# Side-chain swaps at the interface between an antibody Fv and KhpA

The RNA-binding protein KhpA from Spirochaetia presents a chemically mixed site: arginines and asparagines project from helices, acidic groups lie on neighboring strands and loops, and a small hydrophobic patch sits among them. An antibody Fv must pair these charges and polar groups while fitting the surface between them. All structures and outcomes described here are computed predictions of the interface, and none is measured.

Target sequence: MSQATDFIEYVLENIVSQPDQLKLNEIEGPEESIIEVRVADEDVGKVIGKSGSVARALRNVVNAIGLKDDANYSVEIID

Starting Fv: VH: QVQLQESGAEVMKPGASVKISCKATGYVGRYIFFEWVKQRPGHGLEWIGEIALYDGDTYYNEKFKGKATFTADTSSNTAYMQLSSLTSEDSAVYYCARAHNEKNYWGQGTTLTVSS VL: DIELTQSPATLSVTPGDSVSLSCRASQSVLFDLHWYQQKSHESPRLLIKYARKSVSGIPSRFSGSGSGTDFTLSINSVETEDFGMYFCQQIRSLPFTFGGGTKLEIK

Residues are numbered sequentially along each chain, not by an antibody scheme. Each variant is built on, and compared with, the best design so far, called the current lead.

## 1. Light-chain L30E + Y50I + S54I + R92K

With these swaps, predicted binding deteriorates relative to the starting design. Light-chain Glu30 adds a hydrogen bond to target Asn60, but Ile50 rests against target Asn63 and gives up the tyrosine's packing on Arg59 and backbone bond to Asn63. Light-chain positions 54 and 92 remain peripheral. Heavy-chain His100 and Glu102 also lose hydrogen bonds to target Asp79 and Val75, suggesting that the disturbance spreads across the interface.

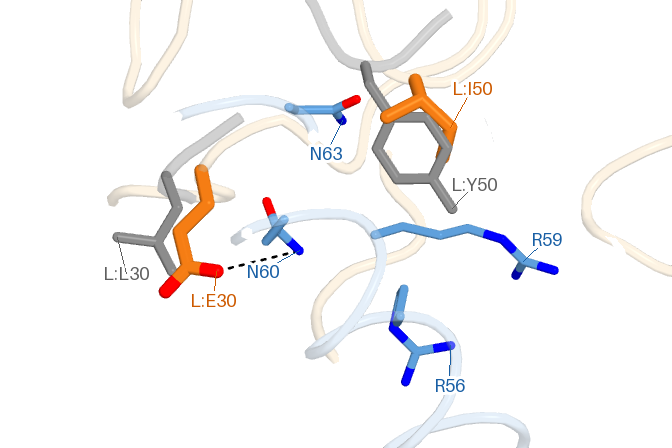
Light-chain Y50I and L30E near target Arg56, Arg59, Asn60 and Asn63, with old side chains in gray, new ones in orange and target residues in blue. Each close-up shows one of several predicted models, with close polar atoms joined by dashes; the discussion ignores those that don't recur across predictions.

## 2. Heavy-chain D57E + E102G, light-chain Y50S + S56P

This combination appears to impair modeled binding severely, and no reliable pose emerges. In the current lead, heavy-chain Glu102 in CDR-H3 forms a salt bridge with target Arg59, and light-chain Tyr50 lies against the same arginine. Shrinking both plausibly leaves it poorly supported, although the other two swaps, at the interface margin, may contribute.

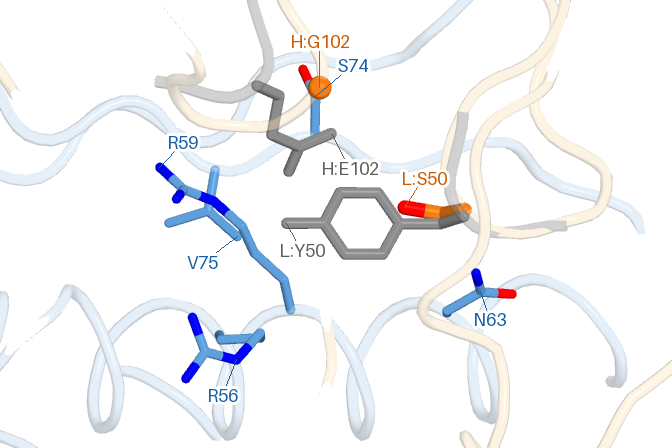
Heavy-chain E102G and light-chain Y50S, laid onto the earlier pose, with target Arg56, Arg59, Asn63, Ser74 and Val75.

## 3. Light-chain Y50N

After Y50N, the binder is expected to show about the same affinity as the current lead, which is retained. Light-chain Asn50 keeps the backbone hydrogen bond to target Asn63 but no longer covers Arg59. Light-chain Arg52 gains a bond to the backbone of target Ala71, while heavy-chain Glu102 loses its contacts with target Ser74 and Val75. The aromatic ring in this CDR-L2 position therefore seems dispensable.

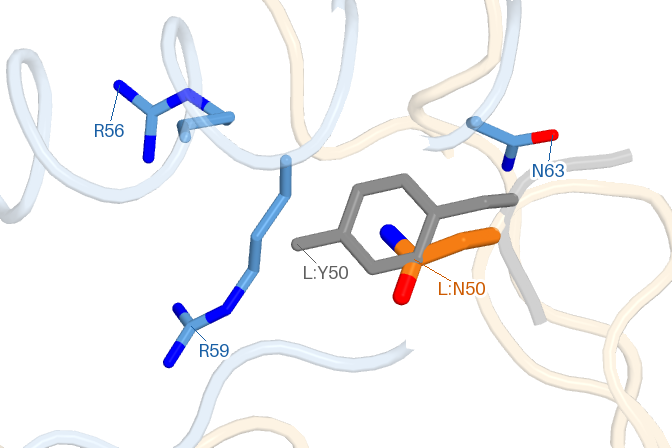
Light-chain Y50N beside target Arg56, Arg59 and Asn63.

## 4. Heavy-chain Y31M, light-chain K49L + S54A + F96L

Here predicted binding deteriorates sharply, and the complex cannot be placed with confidence. Heavy-chain Tyr31 ordinarily covers the hydrophobic patch at target Val44 and Ile48, and light-chain Lys49, a framework residue, pairs with target Glu32. Methionine lacks the flat ring and leucine lacks the charge, so either could be costly. The other two swaps replace residues that only graze the target.

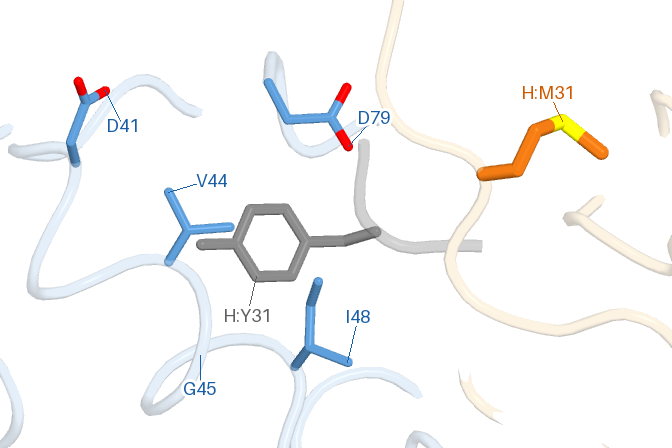
Heavy-chain Y31M, overlaid on the earlier pose, with target Asp41, Val44, Gly45, Ile48 and Asp79.

## 5. Heavy-chain R30Y + N101G, light-chain S54D + R92K

The model indicates that this set greatly impairs binding, and it yields no dependable pose. In the current lead, heavy-chain Asn101 hydrogen-bonds to target Arg59 and to the backbone of Ile77, tying CDR-H3 to both helix and strand. Glycine cannot supply those side-chain bonds. Light-chain Asp54 would also bring a negative charge near target Glu31, but the individual effects are unresolved.

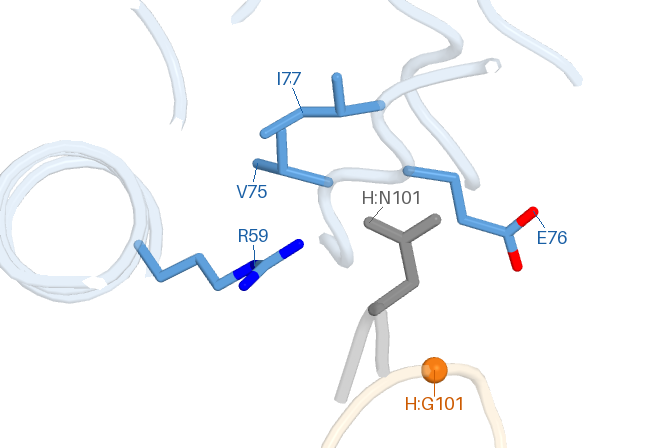
Heavy-chain N101G, superposed on the earlier pose, with target Arg59, Val75, Glu76 and Ile77.

## 6. Light-chain R92N

R92N gives a predicted gain in affinity, and this variant becomes the current lead. Light-chain Arg92 in CDR-L3 only brushes target Arg56, whereas Asn92 hydrogen-bonds to it through the binder's backbone. Removing a like charge probably lets the loop settle closer, something the lysine tried earlier would not offer. Light-chain Arg52 also gains a bond to target Ala71, while heavy-chain Phe33 loses contact with target Gly52.

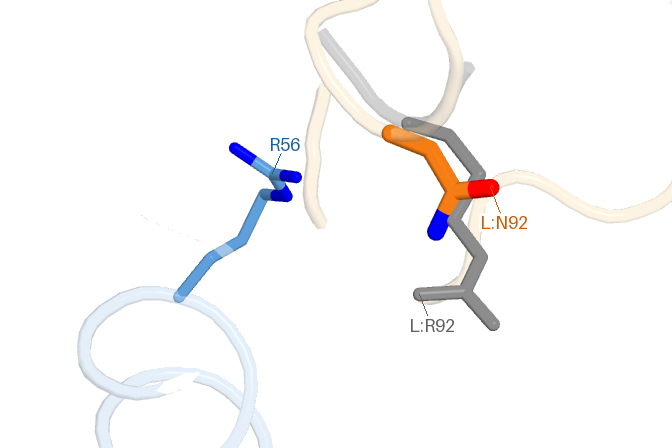
Light-chain R92N next to target Arg56.

## 7. Heavy-chain Y31H, light-chain D32E

For this pair, computed binding deteriorates greatly. Heavy-chain His31 still touches target Val44 and Ile48 and keeps its backbone bond to Asp79, but no longer packs against that residue. Light-chain Glu32 retains the bond to target Asn60 and adds a salt bridge with Arg56. These contacts do not explain so large a decline. A smaller, more polar ring may suit the hydrophobic patch poorly, or the longer acid may fit badly.

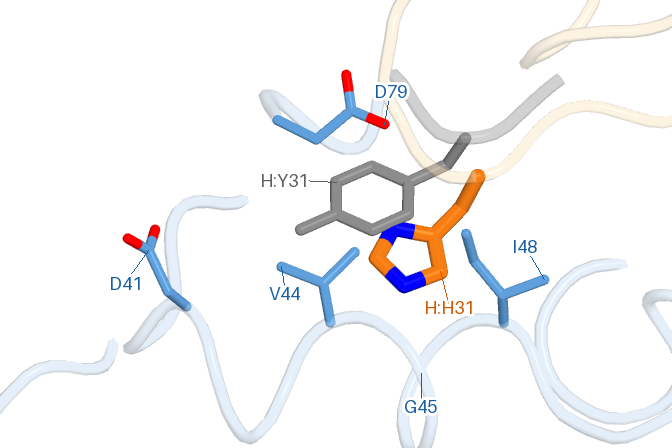
Heavy-chain Y31H with target Asp41, Val44, Gly45, Ile48 and Asp79.

## 8. Heavy-chain F33I, light-chain F31V + Y50W + R52K

As modeled, these swaps appear to impair binding heavily. Heavy-chain Ile33 loses the phenylalanine's packing on target Ile48 and Ser51, and light-chain Val31 falls short of the helix face at target Asn63, Ala64 and Leu67. Light-chain Lys52 still contacts Leu67 but drops the arginine's hydrogen bonds to target Asn63, Ala71 and Asn72, as might be expected without the branched guanidinium group. Light-chain Trp50 lies against target Arg56 and Arg59, while heavy-chain Glu102 loses its Arg59 salt bridge.

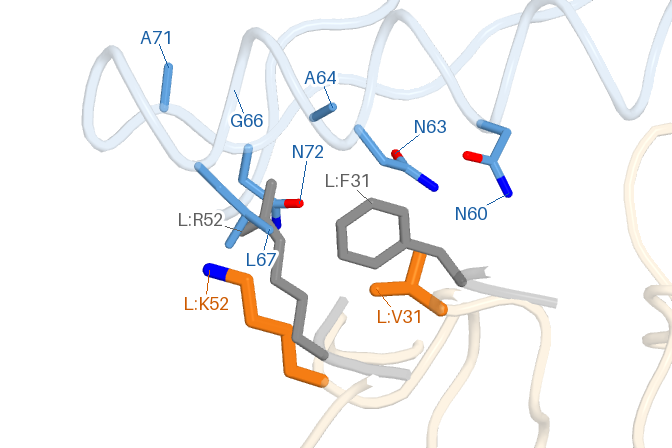
Light-chain R52K and F31V with target Asn60, Asn63, Ala64, Gly66, Leu67, Ala71 and Asn72.

## 9. Heavy-chain R30K + N104V, light-chain V29I + D32N

After these swaps, the binder is expected to gain affinity, and all four pass into the current lead. Light-chain Asn32 preserves the aspartate's packing on target Arg56 and hydrogen bond to Asn60, so a charge seems unnecessary there. Heavy-chain Lys30 keeps its contacts with target Asp79 but loses a salt bridge with Asp41. Heavy-chain Val104 and light-chain Ile29 make no persistent target contact and could act through loop shape. Light-chain Lys49 gains a bond to target Ser74, but the source of the improvement is unclear.

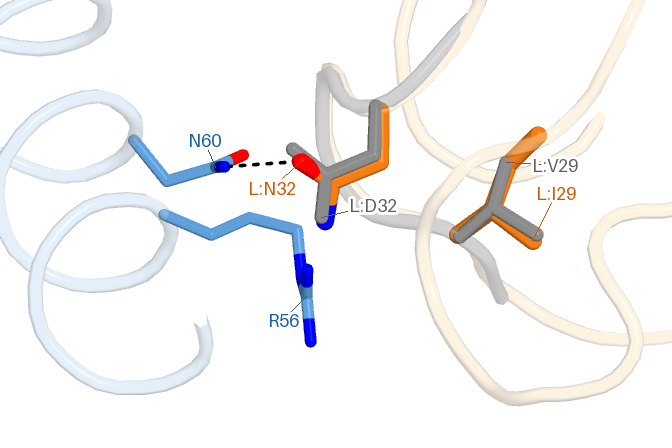
Light-chain D32N and V29I with target Arg56 and Asn60.

## 10. Heavy-chain K30R

On this reversion, predicted binding persists essentially unchanged, and the current lead keeps its lysine. Heavy-chain Arg30 restores the salt bridge with target Asp41 and retains the Asp79 contacts. Elsewhere, light-chain Lys53 meets target Asn63 and heavy-chain Phe33 leaves target Ile48. Either basic residue seems adequate, which suggests that the preceding gain comes from the other swaps in that variant.

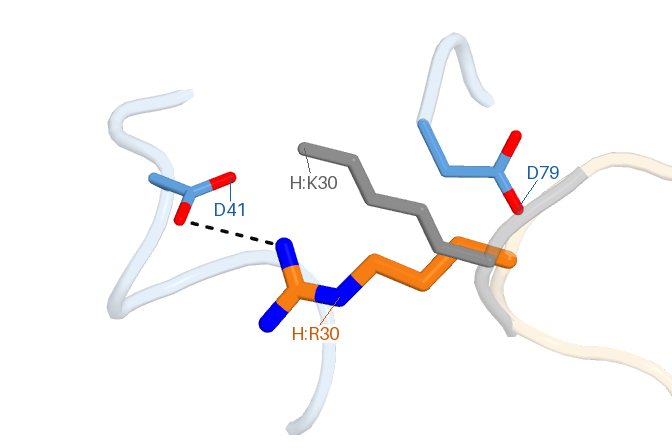
Heavy-chain K30R with target Asp41 and Asp79.

## 11. Light-chain N32I + I91T

This pair appears to impair computed binding substantially. Light-chain Ile32 touches target Asn60, but its nonpolar side chain cannot hydrogen-bond to it, and the packing on target Arg56 disappears. Light-chain Thr91 loses the backbone bond to that same arginine. Heavy-chain Glu50 and light-chain Phe31 also lose bonds to target Ser51 and Asn60, respectively. A loosened hold on this helix is the likely cause.

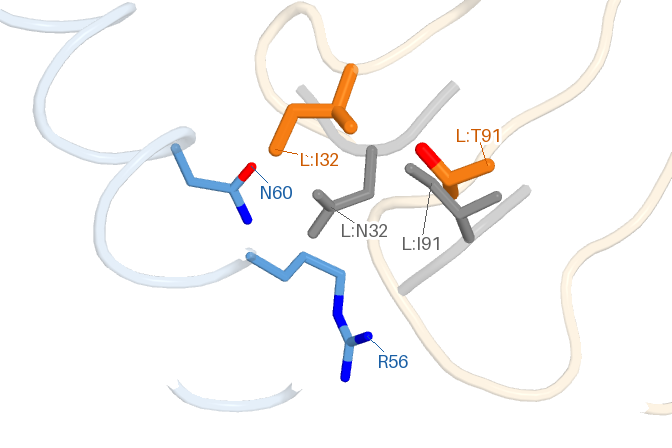
Light-chain N32I and I91T with target Arg56 and Asn60.

## 12. Light-chain S54R + V55A

With these CDR-L2 swaps, the binder shows a predicted gain in affinity, and both are carried forward. Light-chain Ser54 hydrogen-bonds to target Glu31, and Arg54 turns that contact into a salt bridge. Neighboring light-chain Arg52 and Lys53 add packing on target Asn63 and Asn72. A long cation plausibly complements this acidic target loop, although light-chain Ala55, which has no lasting target contact, may help indirectly.

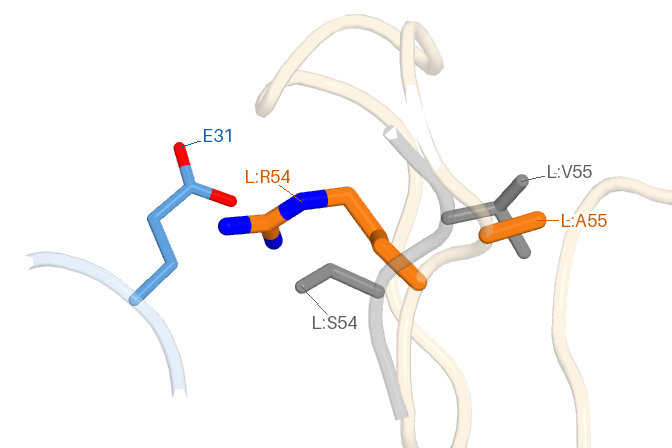
Light-chain S54R and V55A near target Glu31.

## 13. Heavy-chain E102D, light-chain R52Y

Relative to the current lead, modeled binding deteriorates. Heavy-chain Asp102 keeps the negative charge but, being shorter, scarcely reaches target Arg59 and loses the salt bridge along with the Ser74 and Val75 contacts. Light-chain Tyr52 retains packing on target Asn63 and Leu67 and a bond to the Asn63 backbone, but none to Ala71 or Asn72. The salt bridge from light-chain Lys49 to target Glu32 also breaks. Either swap could account for the decline.

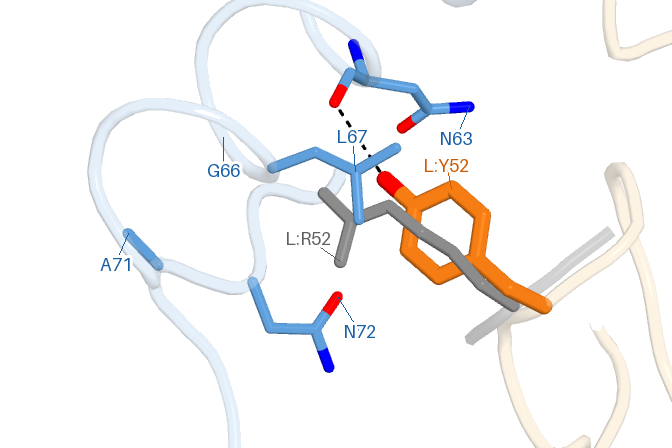
Light-chain R52Y with target Asn63, Gly66, Leu67, Ala71 and Asn72.

## 14. Heavy-chain E102W, light-chain I91D

These swaps are predicted to impair binding severely. Heavy-chain Trp102 lies against target Arg59 but cannot pair with its charge, and it loses the strand contacts at Ser74 and Val75. Light-chain Asp91 keeps the backbone bond to target Arg56, yet gives up packing and forms no salt bridge. Light-chain Lys53 gains hydrogen bonds while Lys49, Tyr50 and Arg52 lose polar contacts. Placing an acid near a target arginine seems insufficient without suitable geometry.

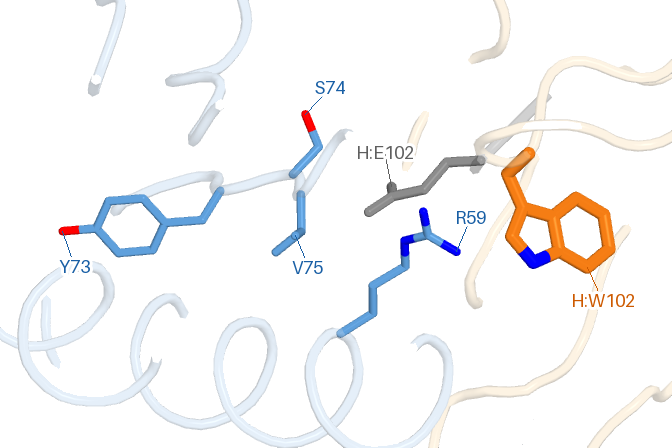
Heavy-chain E102W with target Arg59, Tyr73, Ser74 and Val75.

## 15. Light-chain L30V + N32K

After these CDR-L1 swaps, the binder shows a large predicted loss in affinity, and no trustworthy pose is obtained. In the current lead, both positions contact target Asn60, and light-chain Asn32 also rests on target Arg56. Lysine would put a long, positively charged side chain beside that arginine, making repulsion or crowding likely. The shorter valine may also reduce packing.

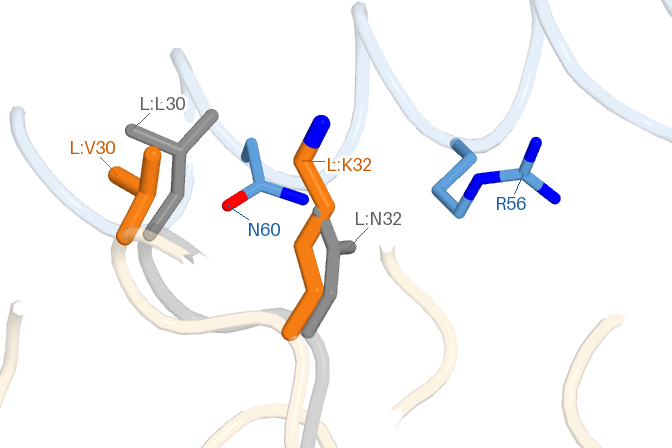
Light-chain N32K and L30V, laid onto the earlier pose, with target Arg56 and Asn60.

## 16. Light-chain L30W

Modeled alone, L30W leaves predicted binding about unchanged, and it is not adopted. Light-chain Leu30 packs against target Asn60, whereas the bulkier tryptophan only skims it. This contact seems to contribute little, which points tentatively to N32K as the larger burden in the preceding variant.

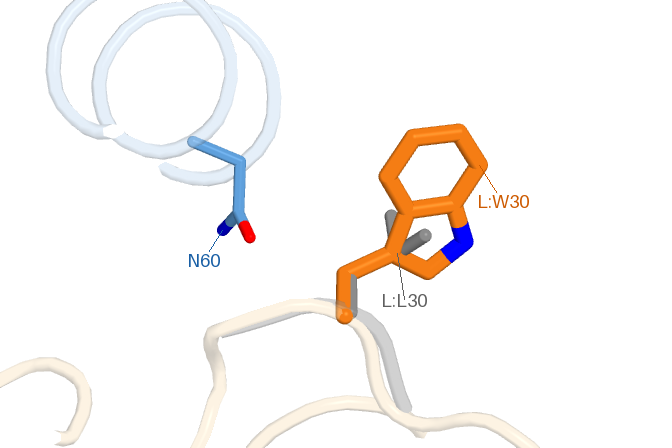
Light-chain L30W beside target Asn60.

## The final design

The best design is variant 12, which carries heavy-chain R30K + N104V and light-chain V29I + D32N + S54R + V55A + R92N. It is predicted to bind far better than the starting Fv, with a confidently modeled interface.

Final Fv: VH: QVQLQESGAEVMKPGASVKISCKATGYVGKYIFFEWVKQRPGHGLEWIGEIALYDGDTYYNEKFKGKATFTADTSSNTAYMQLSSLTSEDSAVYYCARAHNEKVYWGQGTTLTVSS VL: DIELTQSPATLSVTPGDSVSLSCRASQSILFNLHWYQQKSHESPRLLIKYARKRASGIPSRFSGSGSGTDFTLSINSVETEDFGMYFCQQINSLPFTFGGGTKLEIK

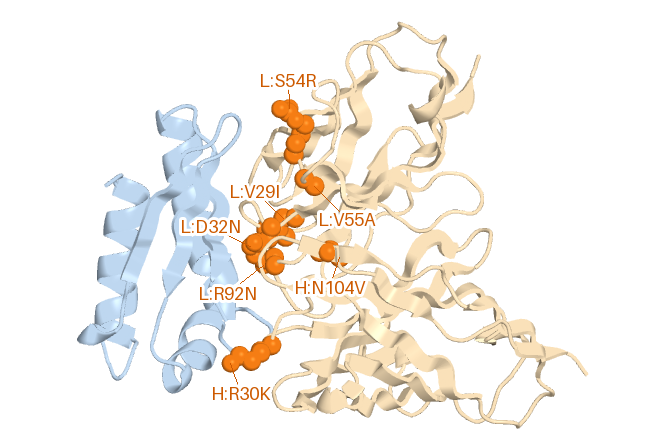
The whole final complex, with the target in pale blue, the binder in pale orange and side chains that differ from the start as orange spheres.

## What this target asks of a binder

The predictions favor keeping heavy-chain Asn101 and Glu102 around target Arg59 and the adjacent strand, with glutamate supplying both charge and reach. They also favor large aromatic side chains at heavy-chain 31 and 33, over the patch around target Ile48, and at light-chain 31, against target Asn63, Ala64 and Leu67. These preferences come from combined swaps, so each position's share is uncertain.

Around target Arg56 and Asn60, the models favor a compact polar residue at light-chain 32, isoleucine at 91 and a neutral asparagine at 92. On the acidic flank, they favor light-chain Lys49 and Arg54 opposite target Glu32 and Glu31, with light-chain Arg52 linking target Asn63 to Ala71 and Asn72. There is some latitude: heavy-chain 30 accepts lysine or arginine, light-chain 30 tolerates tryptophan, and light-chain 50 tolerates asparagine.

The predictions argue against positive charge beside target Arg56, shortening or neutralizing heavy-chain Glu102, and shrinking the aromatic residues that cover hydrophobic surface. An added salt bridge does not by itself ensure better predicted binding.